# Fitting a nanobody to a glutaredoxin domain

The surface covered by this nanobody consisted of one face of a helix, the cysteine-bearing loop leading into it, and a second loop displaying tyrosine, lysine and isoleucine. It belonged to the target, a glutaredoxin domain-containing protein from Chloroflexota.

Target sequence: MPNTEQPPADGVAIVYTHPTCGYCVLLKEDLSKDQIEYREIDVSKEPEKWSEVERLSGGDKITPVMVTATGEVEIGYKGIGCNYG

Starting nanobody: QVQLQESGGGLVAAGGSLRLSCAASGNIDNLLAMGWYRQAPGKERELVASIYRNGRTDYADSVKGRFTISRDNAKNTVYLAMASLKPEDTAVYYCAAEFARFDPYDPANAYKETYWGQGTQVTVSS

The predicted pose of the binder on its target:
């Protein structure tokens, strides 16, 4: 089932992260290597953003979650993430 | 340690087919992806096809429509079905498996570790 969302208004990917999650580090490294611009939202600093993560992931408190510049939603890093639920 | 056992290479006429296999064994926890790279003499090793743990696949443009990667999760084995082979497909094909590893002193820090097979020669005669 494809996860899609309206593209971010400024064309910049959005990545929801948590500082205790190593998969977030791996995703950010890949994005930097590929020269993909993104805005990071650290859910440990903005806990209210967990509701958006849950909406995007279909109910899970999981990181990372990315909304790409084209509006695709990617849950986890290559399908694996950290669950905080 | 992880060990990768490749099989299925050989000599084939142009237009022919081959199927490569790669079985992973050892410490296979936290597998991210498995796939195939190839290297022709004098060229850089290049991605041919990969399959992620979540089933998503990537292919090099030069093989799209001709090669298919698949995985048997029970056997931790990936297969590369190669059809419509061309002389330009001639190369050593390497299985690769990529794992997430975590720093034992800081588990929030992660890195990727890649294991490689010994390589199997595919030669496509004109």
């Amino acid at each position: 089932m494809p996860n899609t969302e309206q593209p971010p208004a400024d064309g910049v990917a959005i990545v929801y992260t948590h500082p205790t999650c190593g998969y977030c580090v791996l995703l950010k490294e890949d994005l930097s290597k590929d020269q993909i611009e993104y805005r990071e939202i650290d859910v440990s600093k903005e806990p209210e953003k967990w509701s958006e993560v849950e909406r995007l992931s279909g109910g899970d408190k999981i990181t990372p979650v990315m909304v790409t510049a084209t509006g695709e939603v990617e849950i986890g890093y290559k399908g694996i993430g950290c669950n905080y639920g | 340690q992880v060990q990768l056992q490749e099989s299925g290479g050989g000599l084939v006429a142009a237009g022919g087919s081959l199927r490569l296999s790669c079985a992973a064994s050892g410490n296979i926890d936290n597998l991210l992806a498995m796939g195939w790279y190839r290297q022709a003499p004098g060229k850089e090793r290049e991605l041919v096809a990969s399959i992620y743990r979540n089933g998503r696949t990537d292919y090099a443009d030069s093989v799209k429509g001709r090669f298919t990667i698949s995985r048997d999760n029970a056997k931790n084995t990936v297969y590369l079905a190669m059809a419509s082979l061309k002389p330009e497909d001639t190369a050593v094909y390497y299985c690769a498996a990529e794992f997430a590893r975590f720093d034992p002193y800081d588990p929030a820090n992660a890195y990727k570790e890649t294991y490689w097979g010994q390589g199997t020669q595919v030669t496509v005669s004109s």

Residues are numbered sequentially along each chain, without an antibody numbering scheme. All structures were predicted, and all shifts in binding came from a computer's assessment of them, not from measurement.

At the start, the binder's third complementarity-determining region (CDR3) lay across target Thr20 and the helix residues Gly22, Tyr23 and Leu26, and formed salt bridges with target Asp30 and Lys78. CDR1 and CDR2 met the target loop running from Tyr77 to Ile80. Each variant was made from the best design so far and compared with it.

## 1. A100Q and F102G

Together, A100Q and F102G impaired predicted binding. In CDR3, Ala100 had rested against target Tyr23, and Phe102 against Gly22 and Tyr23. The variant could not be placed reliably on the target. Loss of the aromatic ring was a plausible cause, although the larger, polar glutamine may have contributed. The starting design was retained.

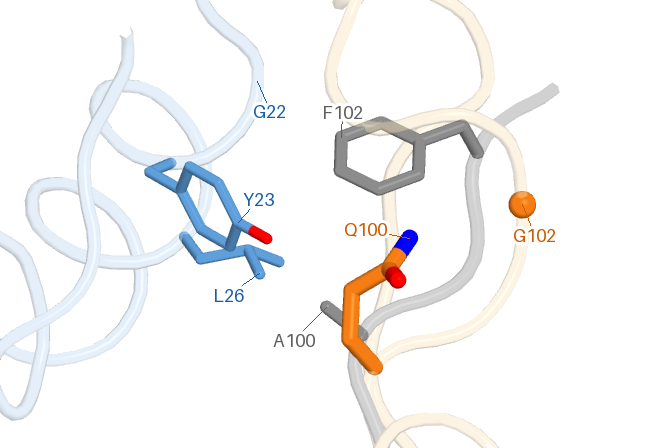
A100Q and F102G beside target Gly22, Tyr23 and Leu26, with old side chains gray, new ones orange and target residues blue. Throughout, dashed lines are the polar contacts of just the one model drawn; the text goes by what most predictions agree on, which may be fewer bonds.

## 2. L32Y, A108I and A110G

The changes L32Y, A108I and A110G made the nanobody bind far worse in the model. Binder Leu32 had contacted target Tyr77 and Lys78, Ala108 had met Thr20, and Ala110 had sat against Gly22 and Leu26. No dependable complex emerged to show which disturbance mattered, and all three were discarded.

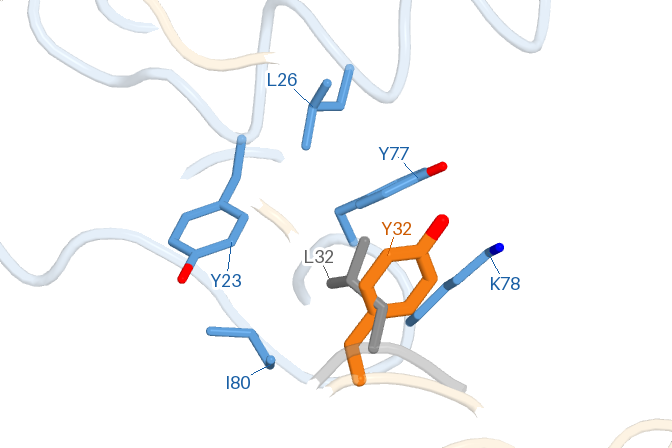
L32Y laid onto the earlier design's pose, near target Tyr23, Tyr77, Lys78 and Ile80.

## 3. F102W

The F102W variant gained predicted affinity. Tryptophan preserved the packing against target Gly22 and Tyr23 and also reached Cys82, suggesting that its larger ring system spanned the gap between helix and loop. Elsewhere, binder Asn30, Pro107 and Ala110 picked up target Tyr23, Thr20 and Val25, respectively, while binder Arg53 eased away from Ile80 and Ala108 from Thr20. This became the best design so far.

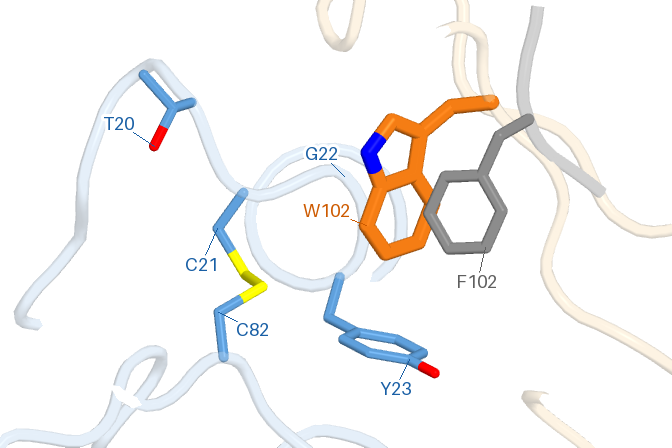
F102W with target Gly22, Tyr23 and Cys82.

## 4. Y111D

With Y111D, the complex was expected to be about as stable as before. Tyrosine and aspartate at this CDR3 position both only grazed target Leu26, which probably explained why such different chemistry mattered so little. The change was not kept.

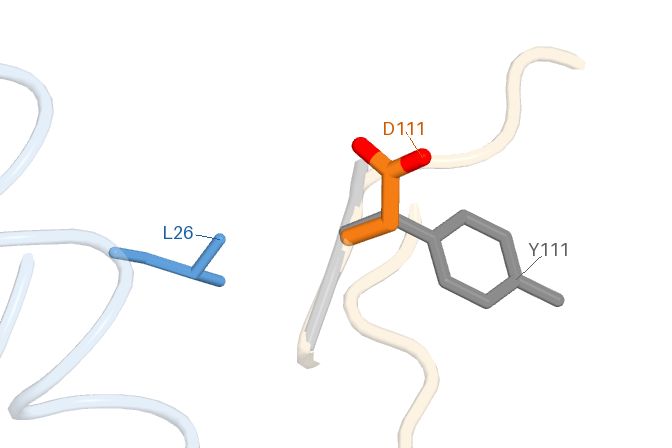
Y111D beside target Leu26.

## 5. N30Y, L32F and A110K

When N30Y, L32F and A110K were combined, computed binding suffered greatly. Binder Asn30 had hydrogen-bonded to target Tyr23, Leu32 had lain against Tyr77 and Lys78, and Ala110 against Gly22, Val25 and Leu26. Every replacement added bulk, so crowding was plausible, but the variant's position was too uncertain to confirm it. None was retained.

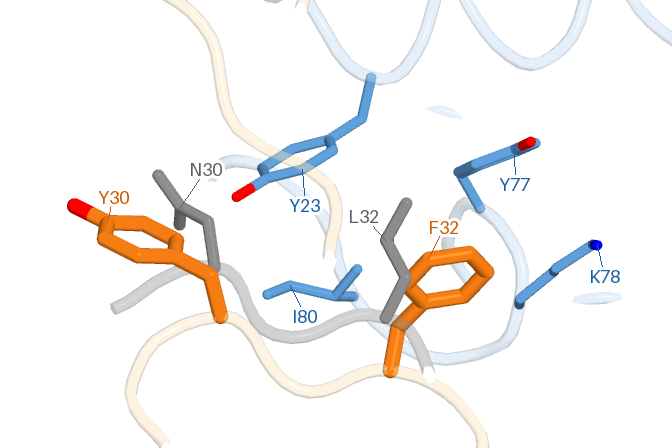
L32F and N30Y near target Tyr23, Tyr77, Lys78 and Ile80.

## 6. L32K

On its own, L32K severely impaired predicted binding. The CDR1 leucine had packed against target Tyr77 and Lys78, whereas the variant found no convincing placement. A lysine here would probably have had to shed water and approach another positive charge, both costly. Leu32 stayed.

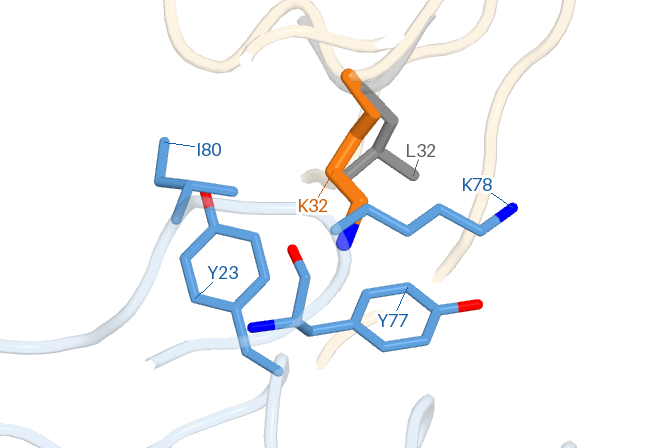
L32K superimposed on the earlier design's pose, with target Tyr23, Tyr77, Lys78 and Ile80.

## 7. L32R

The change L32R made the modelled nanobody bind far worse. Again, no trustworthy arrangement replaced leucine's packing against target Tyr77 and Lys78. Arginine shares lysine's length and charge, strengthening the inference that this site disfavored long, positive side chains. It was dropped.

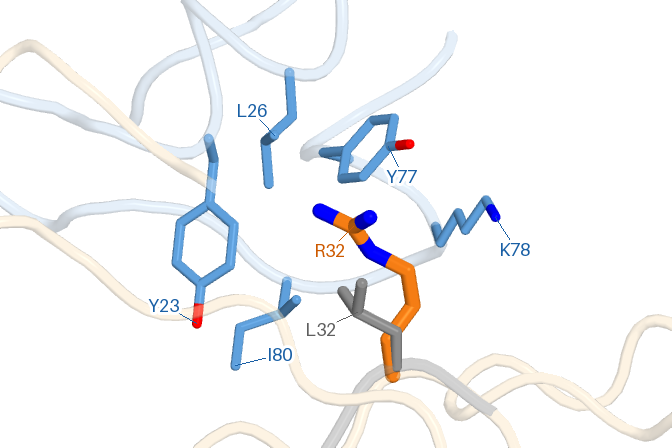
L32R laid onto the earlier design's pose, near target Tyr23, Leu26, Tyr77 and Lys78.

## 8. N54Y and A108W

The variant carrying N54Y and A108W lost predicted affinity. In CDR2, Asn54 had contacted target Lys78 and Gly79, but tyrosine kept only Gly79. Binder Trp108 merely brushed target Pro19 and Val25, adding little over alanine. Although binder Arg53 regained target Ile80, the missing Lys78 contact may have counted for more. Neither change was kept.

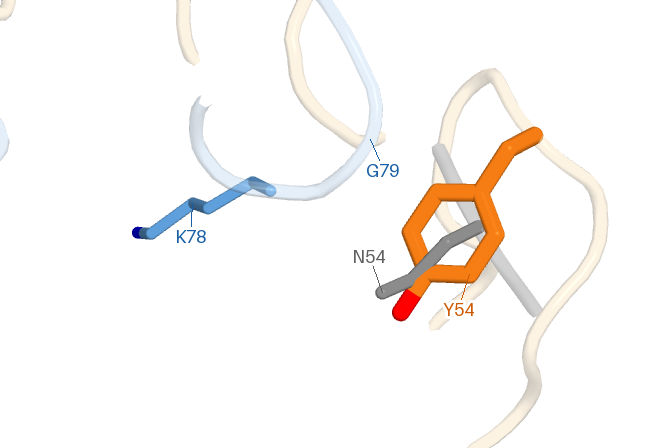
N54Y beside target Lys78 and Gly79.

## 9. R53S and Y111H

Once the binder acquired R53S and Y111H, the complex was predicted to be more stable. Arg53 had skimmed target Lys78, Gly79 and Ile80, while serine made no lasting contact. His111, like tyrosine, scarcely reached target Leu26, and binder Lys112 lost its salt bridge to target Asp30.

These contacts did not explain the gain, though removing a positive charge near target Lys78 may have helped. Both changes entered the best design so far.

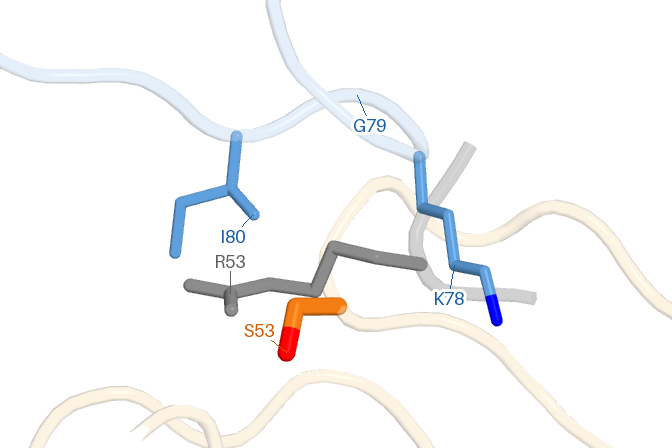
R53S near target Lys78, Gly79 and Ile80.

## 10. L31Y, L32H and A110F

In the case of L31Y, L32H and A110F, predicted binding suffered badly. Binder Leu31 had only grazed target Ile80, but Leu32 had by now settled against Tyr23 and Tyr77, and Ala110 lay against the helix. Rings may have been too bulky for those two sites, though no reliable structure was available to tell. The set was discarded.

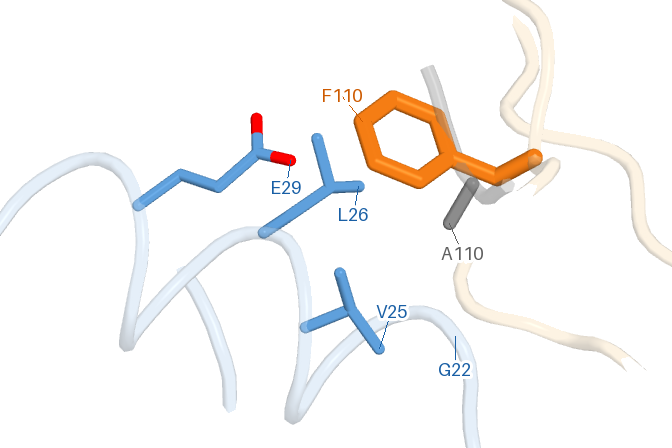
A110F with target Gly22, Val25, Leu26 and Glu29.

## 11. L32M, A100V and P107T

The combination of L32M, A100V and P107T impaired modelled binding. Met32 exchanged target Tyr23 for Lys78 and Ile80, and Val100 added Leu26. Thr107 extended proline's contact with target Thr20 to Cys21 and Gly22 and hydrogen-bonded to the Pro19 backbone. However, binder Glu98 lost its salt bridge to target Lys78, and Lys112 its packing against Leu26. The new contacts apparently did not repay the rearrangement, and the variant was dropped.

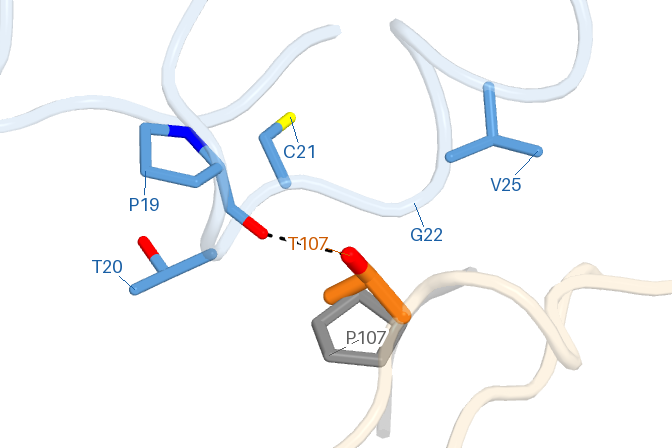
P107T beside target Pro19, Thr20, Cys21 and Gly22.

## 12. K112M

The change K112M made the nanobody bind worse in the prediction. This CDR3 lysine had packed against target Leu26 and hydrogen-bonded to Tyr77, while methionine hardly touched either. Those interactions seemed to outweigh any repulsion from nearby target Lys78, and Lys112 was retained.

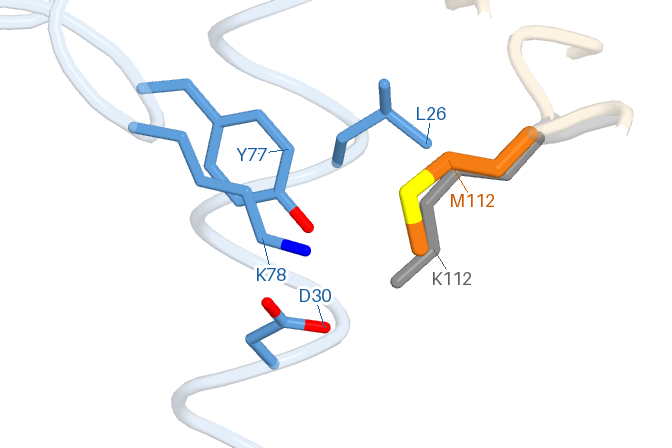
K112M with target Leu26, Asp30, Tyr77 and Lys78.

## 13. W102I and A108V

The W102I and A108V variant lost computed affinity. Ile102 still met target Gly22 and Tyr23 but fell short of Cys82, and Val108, like alanine, only brushed Val25. Binder Asn30 and Leu32 stopped packing against target Tyr23, although Ser53 and Lys112 gained polar contacts elsewhere. Losing tryptophan's reach was the likeliest cause. Neither change was adopted.

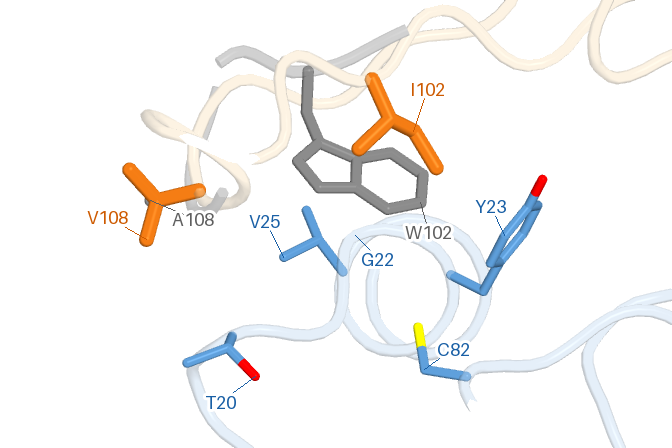
W102I and A108V near target Gly22, Tyr23, Val25 and Cys82.

## 14. L32I

With L32I, the modelled complex remained about as stable as before. Isoleucine leaned on target Lys78 instead of Tyr23 and Tyr77, and the salt bridge from binder Glu98 to Lys78 disappeared. An aliphatic side chain of leucine's size thus appeared acceptable even when its contacts shifted. The best design so far kept leucine.

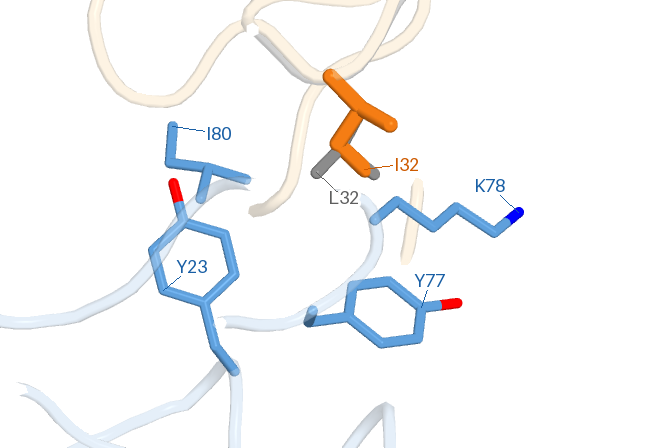
L32I among target Tyr23, Tyr77, Lys78 and Ile80.

## 15. Y52D and W102Q

Under Y52D and W102Q, predicted binding suffered heavily. Binder Tyr52 had rested on target Lys78, but aspartate formed no persistent contact despite its complementary charge. Gln102 held target Tyr23 while giving up Gly22 and Cys82. A new salt bridge from binder Arg56 to target Glu74 apparently could not offset the packing lost in both loops. The pair was rejected.

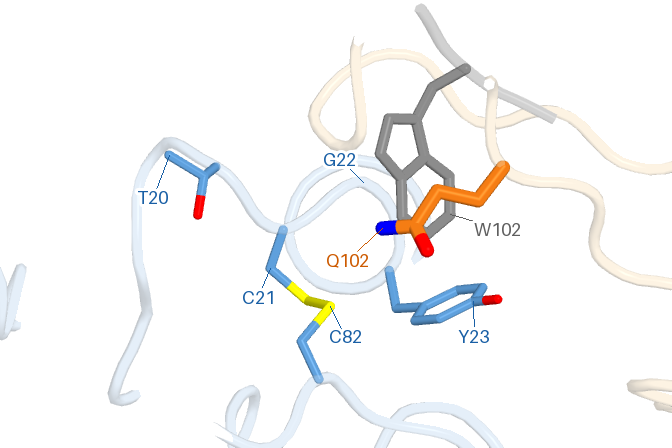
W102Q with target Gly22, Tyr23 and Cys82.

## 16. L31I, A100P and P107Y

Together, L31I, A100P and P107Y impaired computed binding. Ile31 and Pro100 made much the same contacts as their predecessors, and Tyr107 added target Gly22 to Thr20. Despite gains in CDR2, binder Trp102 lost target Cys82, and Asn30 lost its hydrogen bond and packing with Tyr23. Altering the residues around the tryptophan may have displaced it. None was carried forward.

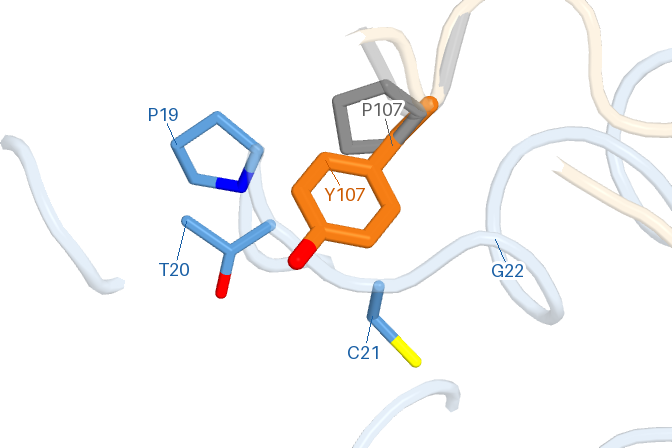
P107Y beside target Pro19, Thr20, Cys21 and Gly22.

## 17. A108I and A110N

The changes A108I and A110N made predicted binding far worse. Binder Ala108 had scarcely met target Val25, whereas Ala110 had nestled against Gly22, Val25 and Leu26. No credible complex was obtained, as with every other replacement of Ala110. Its methyl group probably suited the shallow space over the target glycine, although it was never changed alone. Both alanines stayed.

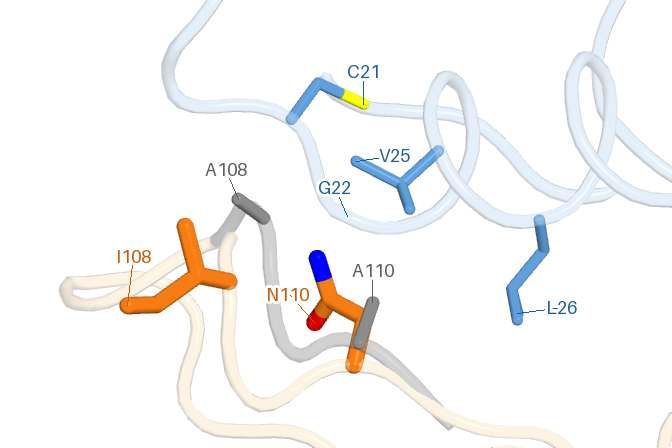
A110N and A108I near target Cys21, Gly22, Val25 and Leu26.

## 18. L31I and P107L

The variant with L31I and P107L lost predicted affinity. Position 31 remained marginal to target Ile80, while Leu107 spread from Thr20 onto Cys21 and Gly22. Binder Leu32 added target Lys78, and Lys112 recovered its salt bridge to Asp30. These gains left the decline unexplained, though proline's rigidity may have been supporting CDR3. The changes were set aside.

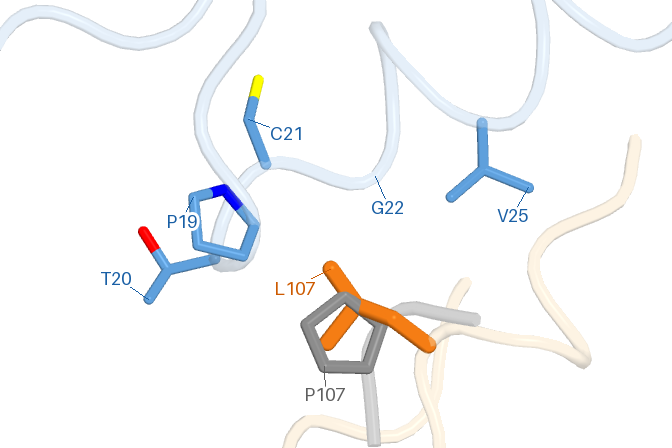
P107L with target Thr20, Cys21, Gly22 and Val25.

## 19. L31A, Y52Q and S53G

When the binder acquired L31A, Y52Q and S53G, the complex was predicted to be far more stable. Ala31 still only grazed target Ile80, and Gln52 preserved the packing against Lys78. Where Ser53 had lacked a steady partner, Gly53 formed a backbone-to-backbone hydrogen bond with target Lys78, as did binder Asn54. Binder Asn30 left target Tyr23 for Ile80, which Leu32 also reached, while Lys112 released Leu26.

Smaller side chains and glycine's conformational freedom may have let CDR2 align with the target loop, but no change was tested separately. All three were kept.

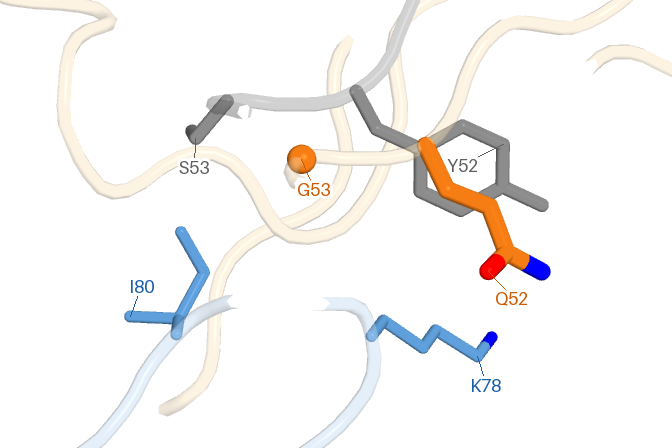
S53G and Y52Q beside target Lys78 and Ile80.

## The resulting design

Variant 19 was the best overall. It differed from the start by L31A, Y52Q, R53G, F102W and Y111H, and was predicted to bind far better, through a confidently modelled interface.

Final sequence: QVQLQESGGGLVAAGGSLRLSCAASGNIDNALAMGWYRQAPGKERELVASIQGNGRTDYADSVKGRFTISRDNAKNTVYLAMASLKPEDTAVYYCAAEFARWDPYDPANAHKETYWGQGTQVTVSS

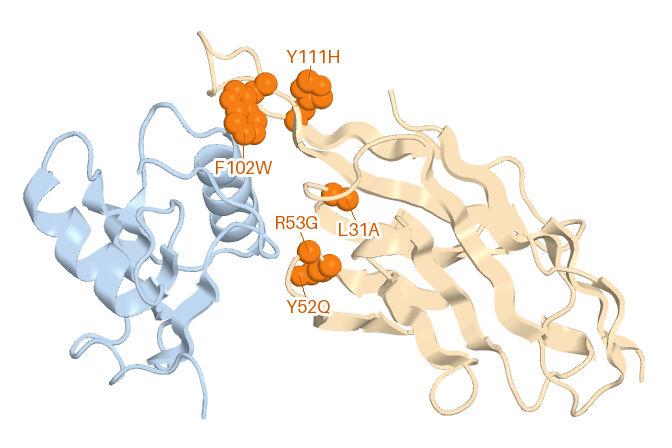
The whole final complex, with the target pale blue, the binder pale orange and side chains that differ from the start as orange spheres.

## What this target wants from a binder

Along the target helix, the predictions favored a large aromatic side chain at binder position 102, where tryptophan covered target Cys21, Gly22, Tyr23 and Cys82. They also favored compact residues around it: Ala100 against target Tyr23, Pro107 against Thr20, and Ala110 against Gly22, Val25 and Leu26. Those three preferences rested on combined changes and were less certain.

At the target loop, the predictions favored leucine or isoleucine at binder position 32, and a lysine at 112 able to hydrogen-bond to target Tyr77. The preferred CDR2, with Gln52, Gly53 and Asn54, packed against target Lys78 and paired with its backbone. Salt bridges from binder Glu98 to target Lys78 and from Arg56 to Glu74 completed the interface, although gaining or losing such bridges was a poor guide to the outcome.

The predictions argued against positive charge at binder position 32 and, from combined changes, against rings there, smaller side chains at 102, and replacing Ala110 or Pro107. Extra bulk at 107 or 108 never came with better predicted binding, even when it reached more of the target.